Editing a minibinder against a Tim44-like protein

The target is a Tim44-like domain-containing protein from Pseudomonadota.

Target sequence: MYAEIKLDIDERHGATQRTEVVTLNADVLEASEEGHRQIVSVRFHGMLREDSEQATPFDETWHLSRPADASRGWVVAGIQQNI

Starting binder: GFEIYRLEDDGYIALLLVDEDTGSLLAIAIKKKNNNVYIIAFFDPNDPNKILLLVSIVIEDGEVTVTPESEDFDEEAYEYFKDQLKAFFERYQ

A model of the two together, with the target as the first chain:
């Protein structure tokens, strides 16, 4: 299963940045199976505070899909910024 | 256990957590490439329209902190996933 995953959390190289979650909400907009595909869409929105100490909003929708027979793993089909 | 898929797209990193036994999507995580925080939404394995738990994961100086971000979360789900995620991210380094 690791074959499709490149893990790594070591992308901090360069400037180290601290982020605080001020508020966070997640809404499932769609979770369905259409023909041969399973689809999940999740809206993430809230406020983050980065090193600048000013909280900034974020609001994005992530779209994921995979074959309904689970022959392949989930993929990100799209990311939409709502703001 | 679960499998983790990592995907990168235009300034973001997503992690998808999938139940190894059923293939069900357990969670979606996002992170901006230039920060140290993942924001993770966990689904009800029996109802993919329902998010059981919303957490943040902060990785700093090799330490992993898991914090519940939803106020009315399923405590049983939180305890189960907290230990799994902490172990994963600590090992992942």
């Amino acid at each position: 299963m690791y074959a499709e995953i490149k893990l790594d959390i070591d992308e901090r190289h360069g400037a180290t940045q601290r982020t605080e979650v001020v508020t966070l909400n997640a809404d499932v907009l769609e979770a369905s199976e259409e023909g041969h595909r399973q689809i999940v869409s999740v809206r993430f929105h809230g406020m983050l505070r980065e090193d600048s100490e000013q909280a900034t909003p974020f609001d994005e929708t992530w779209h994921l899909s995979r074959p309904a027979d689970a022959s392949r793993g989930w993929v990100v089909a799209g990311i939409q910024q709502n703001i | 256990g679960f499998e983790i898929y990592r995907l990168e797209d235009d300034g973001y990193i997503a992690l998808l957590l999938v139940d190894e036994d059923t293939g069900s999507l357990l969670a979606i995580a996002i992170k901006k490439k230039n920060n140290n925080v993942y924001i993770i939404a966990f689904f009800d394995p029996n109802d993919p329209n329902k998010i059981l738990l919303l957490v943040s994961i902060v990785i700093e100086d090799g330490e992993v902190t898991v914090t519940p971000e939803s106020e009315d979360f399923d405590e049983e789900a939180y305890e189960y996933f907290k230990d799994q995620l902490k172990a994963f991210f600590e090992r992942y380094q």

Every structure and binding outcome here is predicted by computation, not measured.

Tighter or looser binding after the binder edits Ile39→Arg/Leu54→Trp? On neighboring strands, Ile39 touches target Leu24 and Phe58, and Leu54 lies against target Leu24, Asn25 and Ala26. Looser, by prediction, with no reliable pose. A charge among hydrophobic residues or an oversized ring could be responsible.

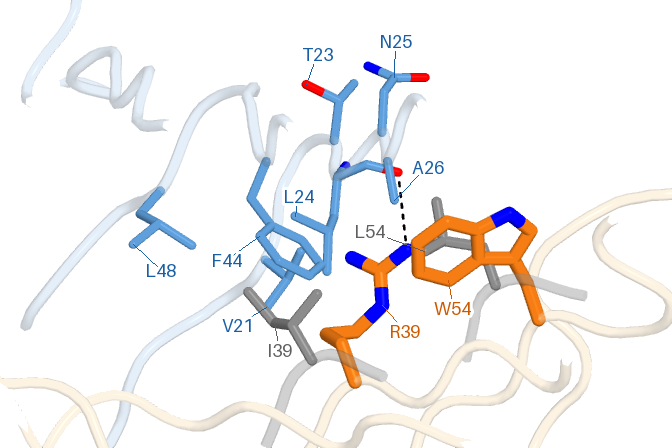
Ile39→Arg/Leu54→Trp near target Leu24, Ala26 and Phe44, with old side chains gray, new ones orange and target residues blue. The close-ups each come from a single predicted structure, whose polar contacts are dashed; only those that persist from model to model count as bonds in the text.

Briefly: Asn36→Asp/Leu54→Phe and binding? The binder's loop residue Asn36 hydrogen-bonds to the backbone of target Thr19, while Leu54 covers target Leu24 to Ala26. The pair is predicted to impair it, leaving the placement uncertain. Aspartate lacks asparagine's hydrogen-bond donor, and phenylalanine may be too bulky.

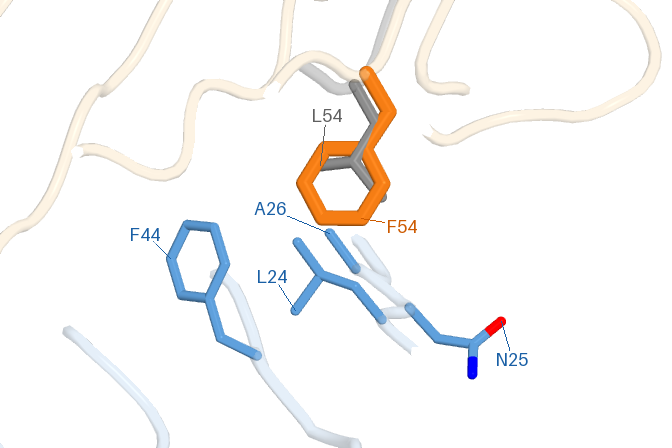
Leu54→Phe beside target Leu24, Asn25 and Ala26.

Following Glu8→Asp/Leu25→Val/Asn36→Tyr, how does the variant compare with the parent sequence, the best design so far? Glu8 has no steady partner, Leu25 rests on target Trp74, and Asn36 bonds to target Thr19. It binds worse in the prediction and finds no dependable pose. Shortening one loop contact and enlarging another may disturb both.

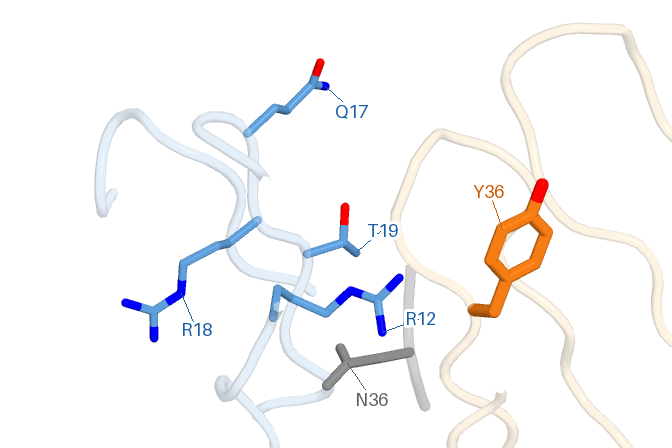
Asn36→Tyr near target Gln17, Arg18 and Thr19.

What would you expect from Leu16→Asp/Phe89→Leu? Strand residue Leu16 touches target Leu64 and Trp74; Phe89, in the helix, has no lasting target contact. Expect roughly unchanged binding. Neither new residue engages the target, but the pose shifts: binder Phe2 reaches target Ala31 and binder Arg6 bonds to target Leu24's backbone, perhaps offsetting the loss. The parent sequence stays.

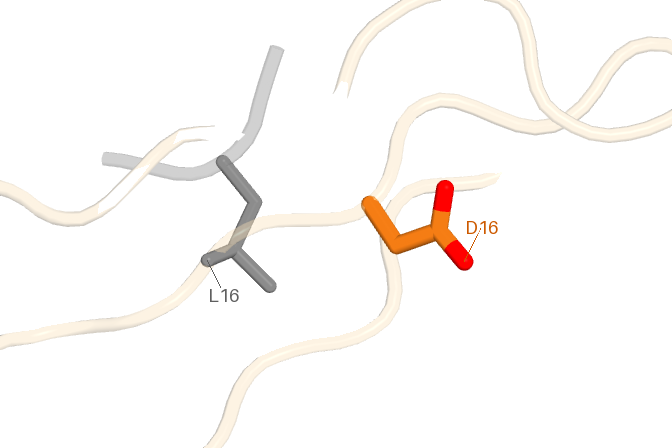
Leu16→Asp, with the old binder overlaid on the new pose and no target residue close enough to draw.

What consequence does Tyr38→Glu/Phe88→Leu/Tyr92→Arg have? Of these, only the helix residue Tyr92 steadily touches the target, at Leu7. Predicted binding becomes weaker, with no trustworthy pose. Removing these aromatic rings might unsettle the binder's own packing as well as that contact.

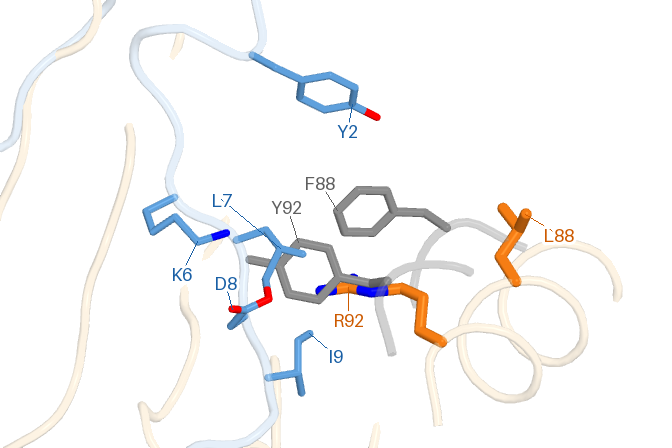
Phe88→Leu/Tyr92→Arg, overlaid on the earlier pose near target Lys6, Leu7 and Asp8.

Does Ile30→Arg/Tyr92→Met improve or worsen binding? Strand residue Ile30 sits against target Phe44 and Trp62, and Tyr92 against target Leu7. It worsens predicted binding, and the binder has no settled position. Burying arginine's charge is a plausible cause, though the edits are not tested apart.

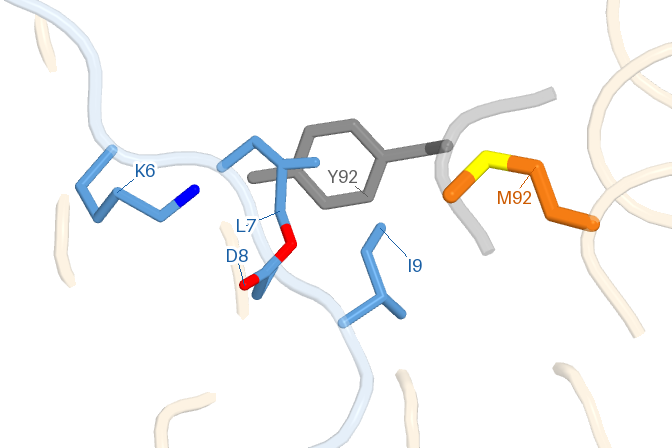
Tyr92→Met, overlaid on the earlier pose near target Leu7 and Ile9.

Tighter or looser after Ile28→Pro/Tyr38→Phe/Leu54→Pro? Ile28 meets target Leu64, Leu54 meets target Leu24 to Ala26, and Tyr38 has no regular partner. Looser, in the model, with no convincing pose. Proline lacks a backbone NH, so placing it in these strands probably disrupts the binder's sheet.

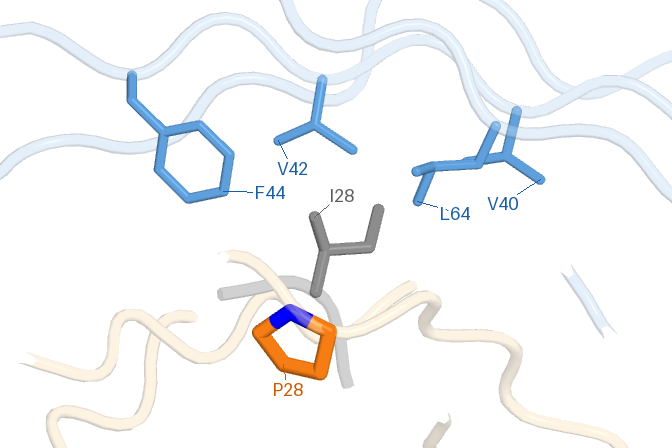
Ile28→Pro near target Val42, Phe44 and Leu64.

Briefly: Asn36→Ser/Phe43→Tyr and binding? Asn36 bonds to target Thr19, and strand residue Phe43 nestles against target Val28, Val40 and Val42. These edits are predicted to impair it, leaving the complex ill defined. Serine may be too short for the bond, or tyrosine's hydroxyl may suit the valines poorly.

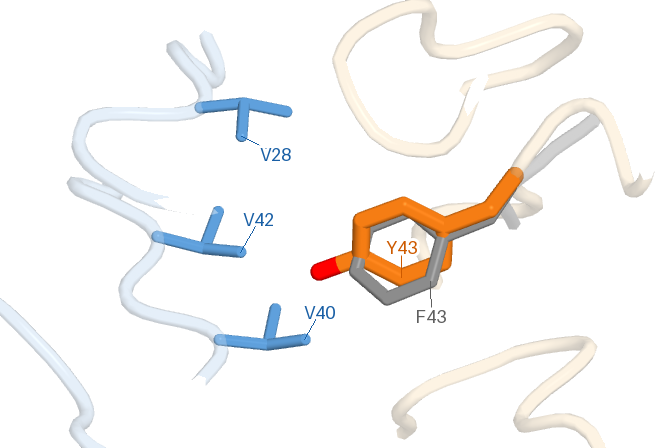
Phe43→Tyr beside target Val28, Val40 and Val42.

How does Val55→Trp/Glu69→Leu/Phe89→Lys compare with the parent sequence? Val55 grazes target Leu24, loop residue Glu69 leans on it, and Phe89 has no steady target contact. The variant is predicted to bind worse and lacks a reliable pose. The contacts do not single out a cause.

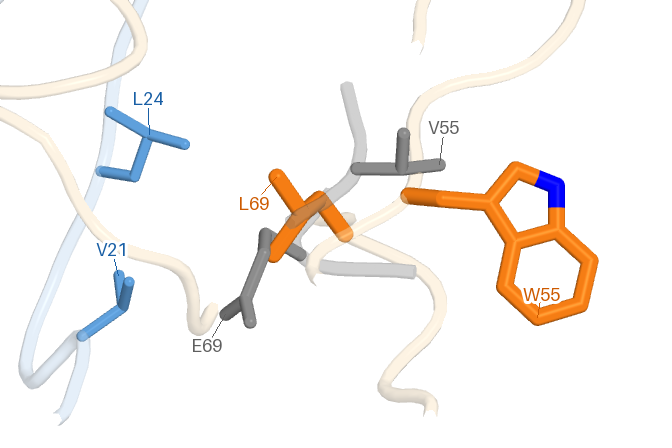
Val55→Trp/Glu69→Leu, overlaid on the earlier pose near target Val21 and Leu24.

What would you expect from Asp9→Phe/Ile39→Phe? Asp9, on the first strand, only brushes target Ile79, while Ile39 touches target Leu24 and Phe58. Expect much stronger binding. Phe9 covers target Val76 and Ile79, and Phe39 adds target Phe44 and Leu48 to its old partners. The pose shifts, bringing backbone hydrogen bonds to target Trp74 and Thr16. Fuller burial of hydrophobic surface probably helps, though neither edit can be credited alone. This variant becomes the parent sequence.

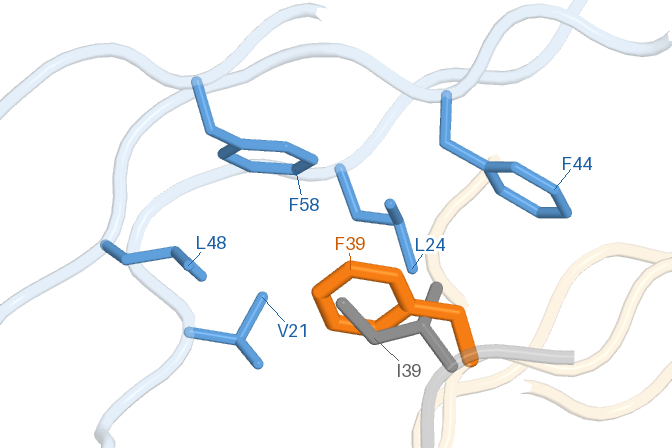
Ile39→Phe among target Leu24, Phe44, Leu48 and Phe58.

What consequence does Tyr38→Arg/Glu60→Ile have? Tyr38 now skims target Glu11, and strand residue Glu60 forms a salt bridge with target Arg18. Predicted binding becomes far weaker, and no dependable pose remains. Isoleucine cannot pair with that arginine, a likely cost, although Arg38 may share the blame.

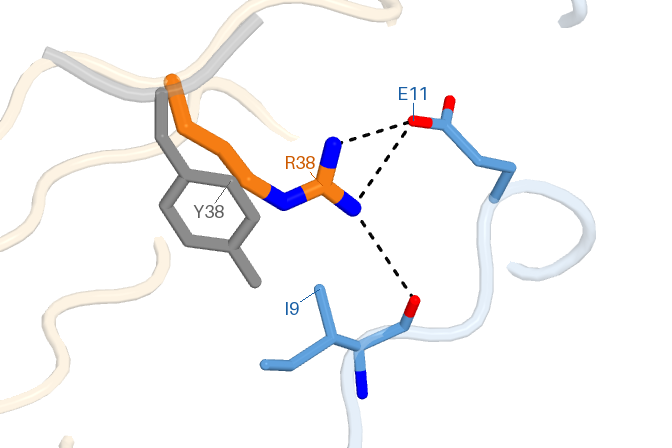
Tyr38→Arg near target Ile9 and Glu11.

Does Arg6→Lys/Phe43→Ile improve or worsen binding? Arg6 just reaches target Ile9, and Phe43 lies on target Val28, Val40 and Val42. Neither; the prediction looks neutral, and the parent sequence stays. Lys6 lightly touches target Leu7 to Ile9, while Ile43 only grazes target Val40. A smaller hydrophobic side chain seems tolerable here.

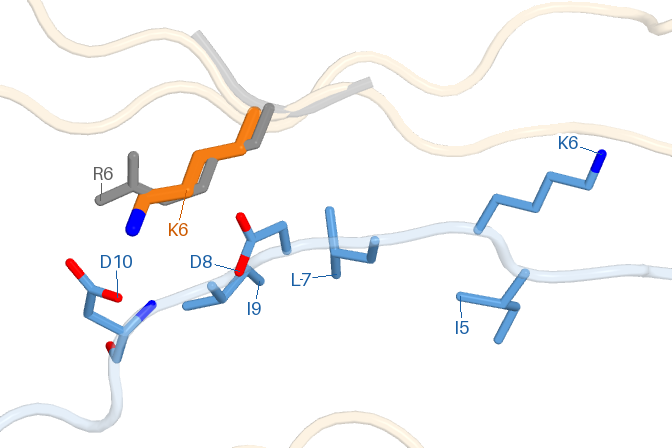
Arg6→Lys near target Leu7, Asp8 and Ile9.

Tighter or looser after Leu7→Tyr/Phe39→Ala? Leu7 touches target Val75, and Phe39 spans target Leu24, Phe44, Leu48 and Phe58. Neither, really, as modelled, so the edits are not kept. Ala39 retains only target Leu24 and Phe44, but Tyr7 adds target Val76 and a hydrogen bond to target Trp74's backbone. Either these gains compensate, or the ring at 39 matters less than its contacts suggest.

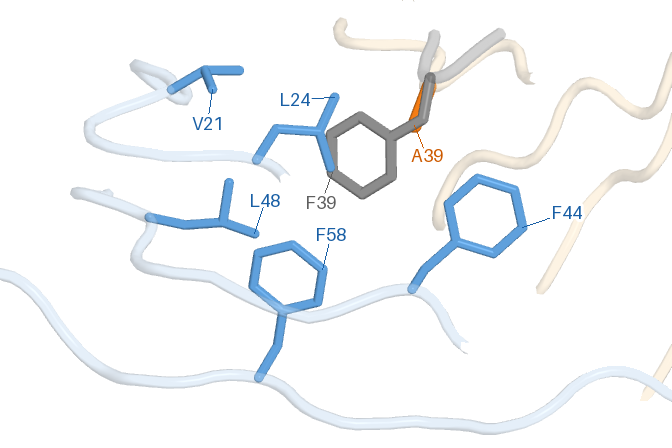
Phe39→Ala near target Leu24, Phe44, Leu48 and Phe58.

Briefly: Tyr5→Glu/Leu16→Phe/Asn35→Ser and binding? Tyr5 has no steady partner, Leu16 touches target Trp74, and loop residue Asn35 brushes target Ala15, Gln17 and Thr19. Together they are predicted to improve it. Glu5 hydrogen-bonds to target Trp74's backbone, Ser35 bonds to target Thr19, and Phe16 spreads across target Leu64, Trp74, Val75 and Val76. These additions apparently outweigh binder Tyr12 losing its bonds to target Glu60 and Gln81 as the pose shifts. This variant is the new parent sequence.

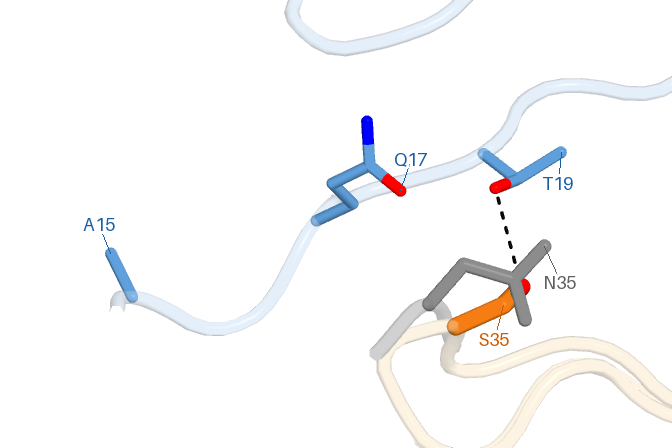
Asn35→Ser near target Ala15, Gln17 and Thr19.

Following Phe43→Gly/Glu69→Asn/Arg91→Pro, how does the binder compare? Phe43 covers target Val28, Val40 and Val42, Glu69 touches target Leu24, and helix residue Arg91 has no steady target contact. It binds far worse than the parent sequence in the prediction. The pose moves; Asn69 still meets target Leu24, but Gly43 loses the valines. That bare patch may be costly, as may glycine in a strand and proline in a helix.

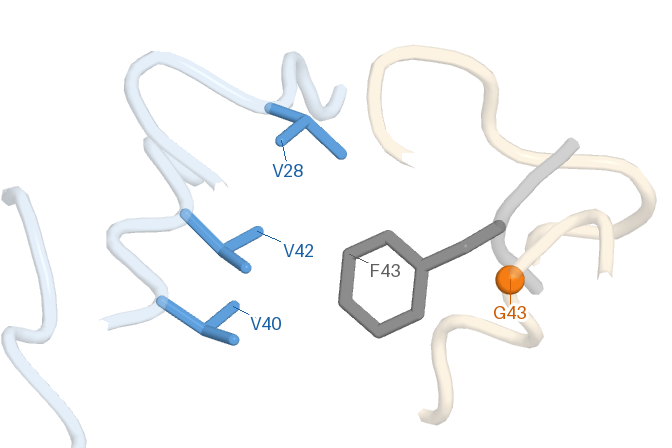
Phe43→Gly opposite target Val28, Val40 and Val42.

What would you expect from Glu5→Asp/Ile28→Val/Leu54→Val? Glu5 bonds to target Trp74, Ile28 touches target Leu64, and Leu54 covers target Leu24 to Ala26. Expect about the same binding, so the parent sequence stays. In a shifted pose Asp5 loses the bond, which therefore seems dispensable. Val28 keeps target Leu64 and Val54 keeps target Leu24 and Ala26, probably because valine is hydrophobic and suits strands.

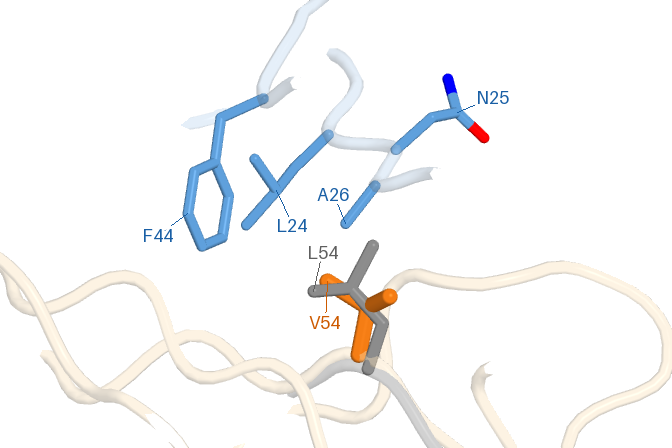
Leu54→Val beside target Leu24, Asn25 and Ala26.

What consequence does Val37→Tyr/Glu69→Tyr/Tyr92→Trp have? Val37 touches target Thr19, Glu69 touches target Leu24, and Tyr92 by now has no steady partner. Predicted binding becomes weaker. Tyr37 additionally reaches target Leu48, and Tyr69 bonds to target Val21's backbone. However, the pose shifts, binder Asn36 loses its bond to target Thr19, and binder Phe16 leaves target Val76. The added bulk may gain contacts at the expense of overall fit.

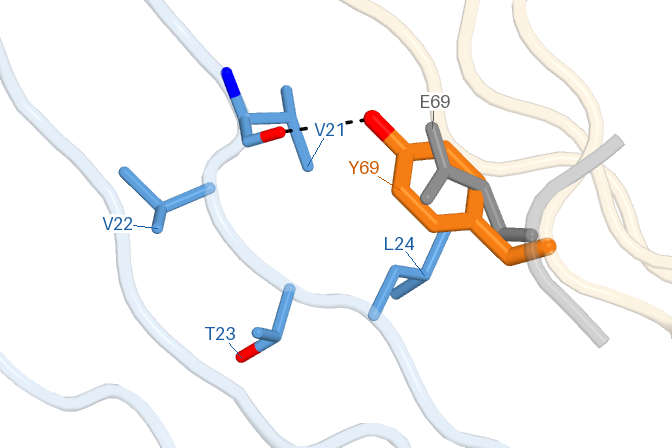
Glu69→Tyr near target Val21, Thr23 and Leu24.

The best design carries Tyr5→Glu/Asp9→Phe/Leu16→Phe/Asn35→Ser/Ile39→Phe. It has a confidently modelled interface and is predicted to bind far better than the starting binder.

Final binder: GFEIERLEFDGYIALFLVDEDTGSLLAIAIKKKNSNVYFIAFFDPNDPNKILLLVSIVIEDGEVTVTPESEDFDEEAYEYFKDQLKAFFERYQ

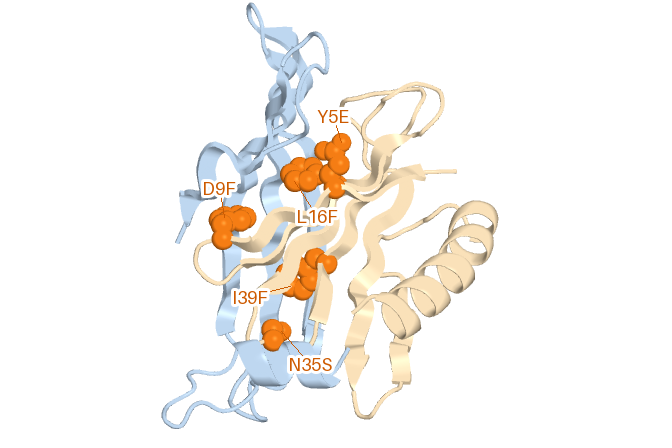
The final complex, with the target pale blue, the binder pale orange and side chains that differ from the start as orange spheres.

The predictions favor a binder sheet that lays hydrophobic side chains across the target's strands. Binder Phe9 covers target Trp62, Val76 and Ile79; Phe16 covers target Leu64 and Trp74 to Val76; and Phe39 covers target Leu24, Phe44, Leu48 and Phe58. These rings arrive with other edits, and variants with Asp16 or Ala39 hold level, so no single ring is shown to be essential. Binder positions 28, 30 and 54 suit aliphatic residues, and position 43 suits phenylalanine or isoleucine against the target's valines. At the edge, the predictions favor keeping binder Ser35 and Asn36 bonded to target Thr19, and binder Glu60 paired with target Arg18.

The changes to avoid, each seen only in combination, are arginine at binder position 30 or 39, large rings at 54, glycine or tyrosine at 43, replacements of Asn36, Glu60 or Glu69, and proline within a strand or helix.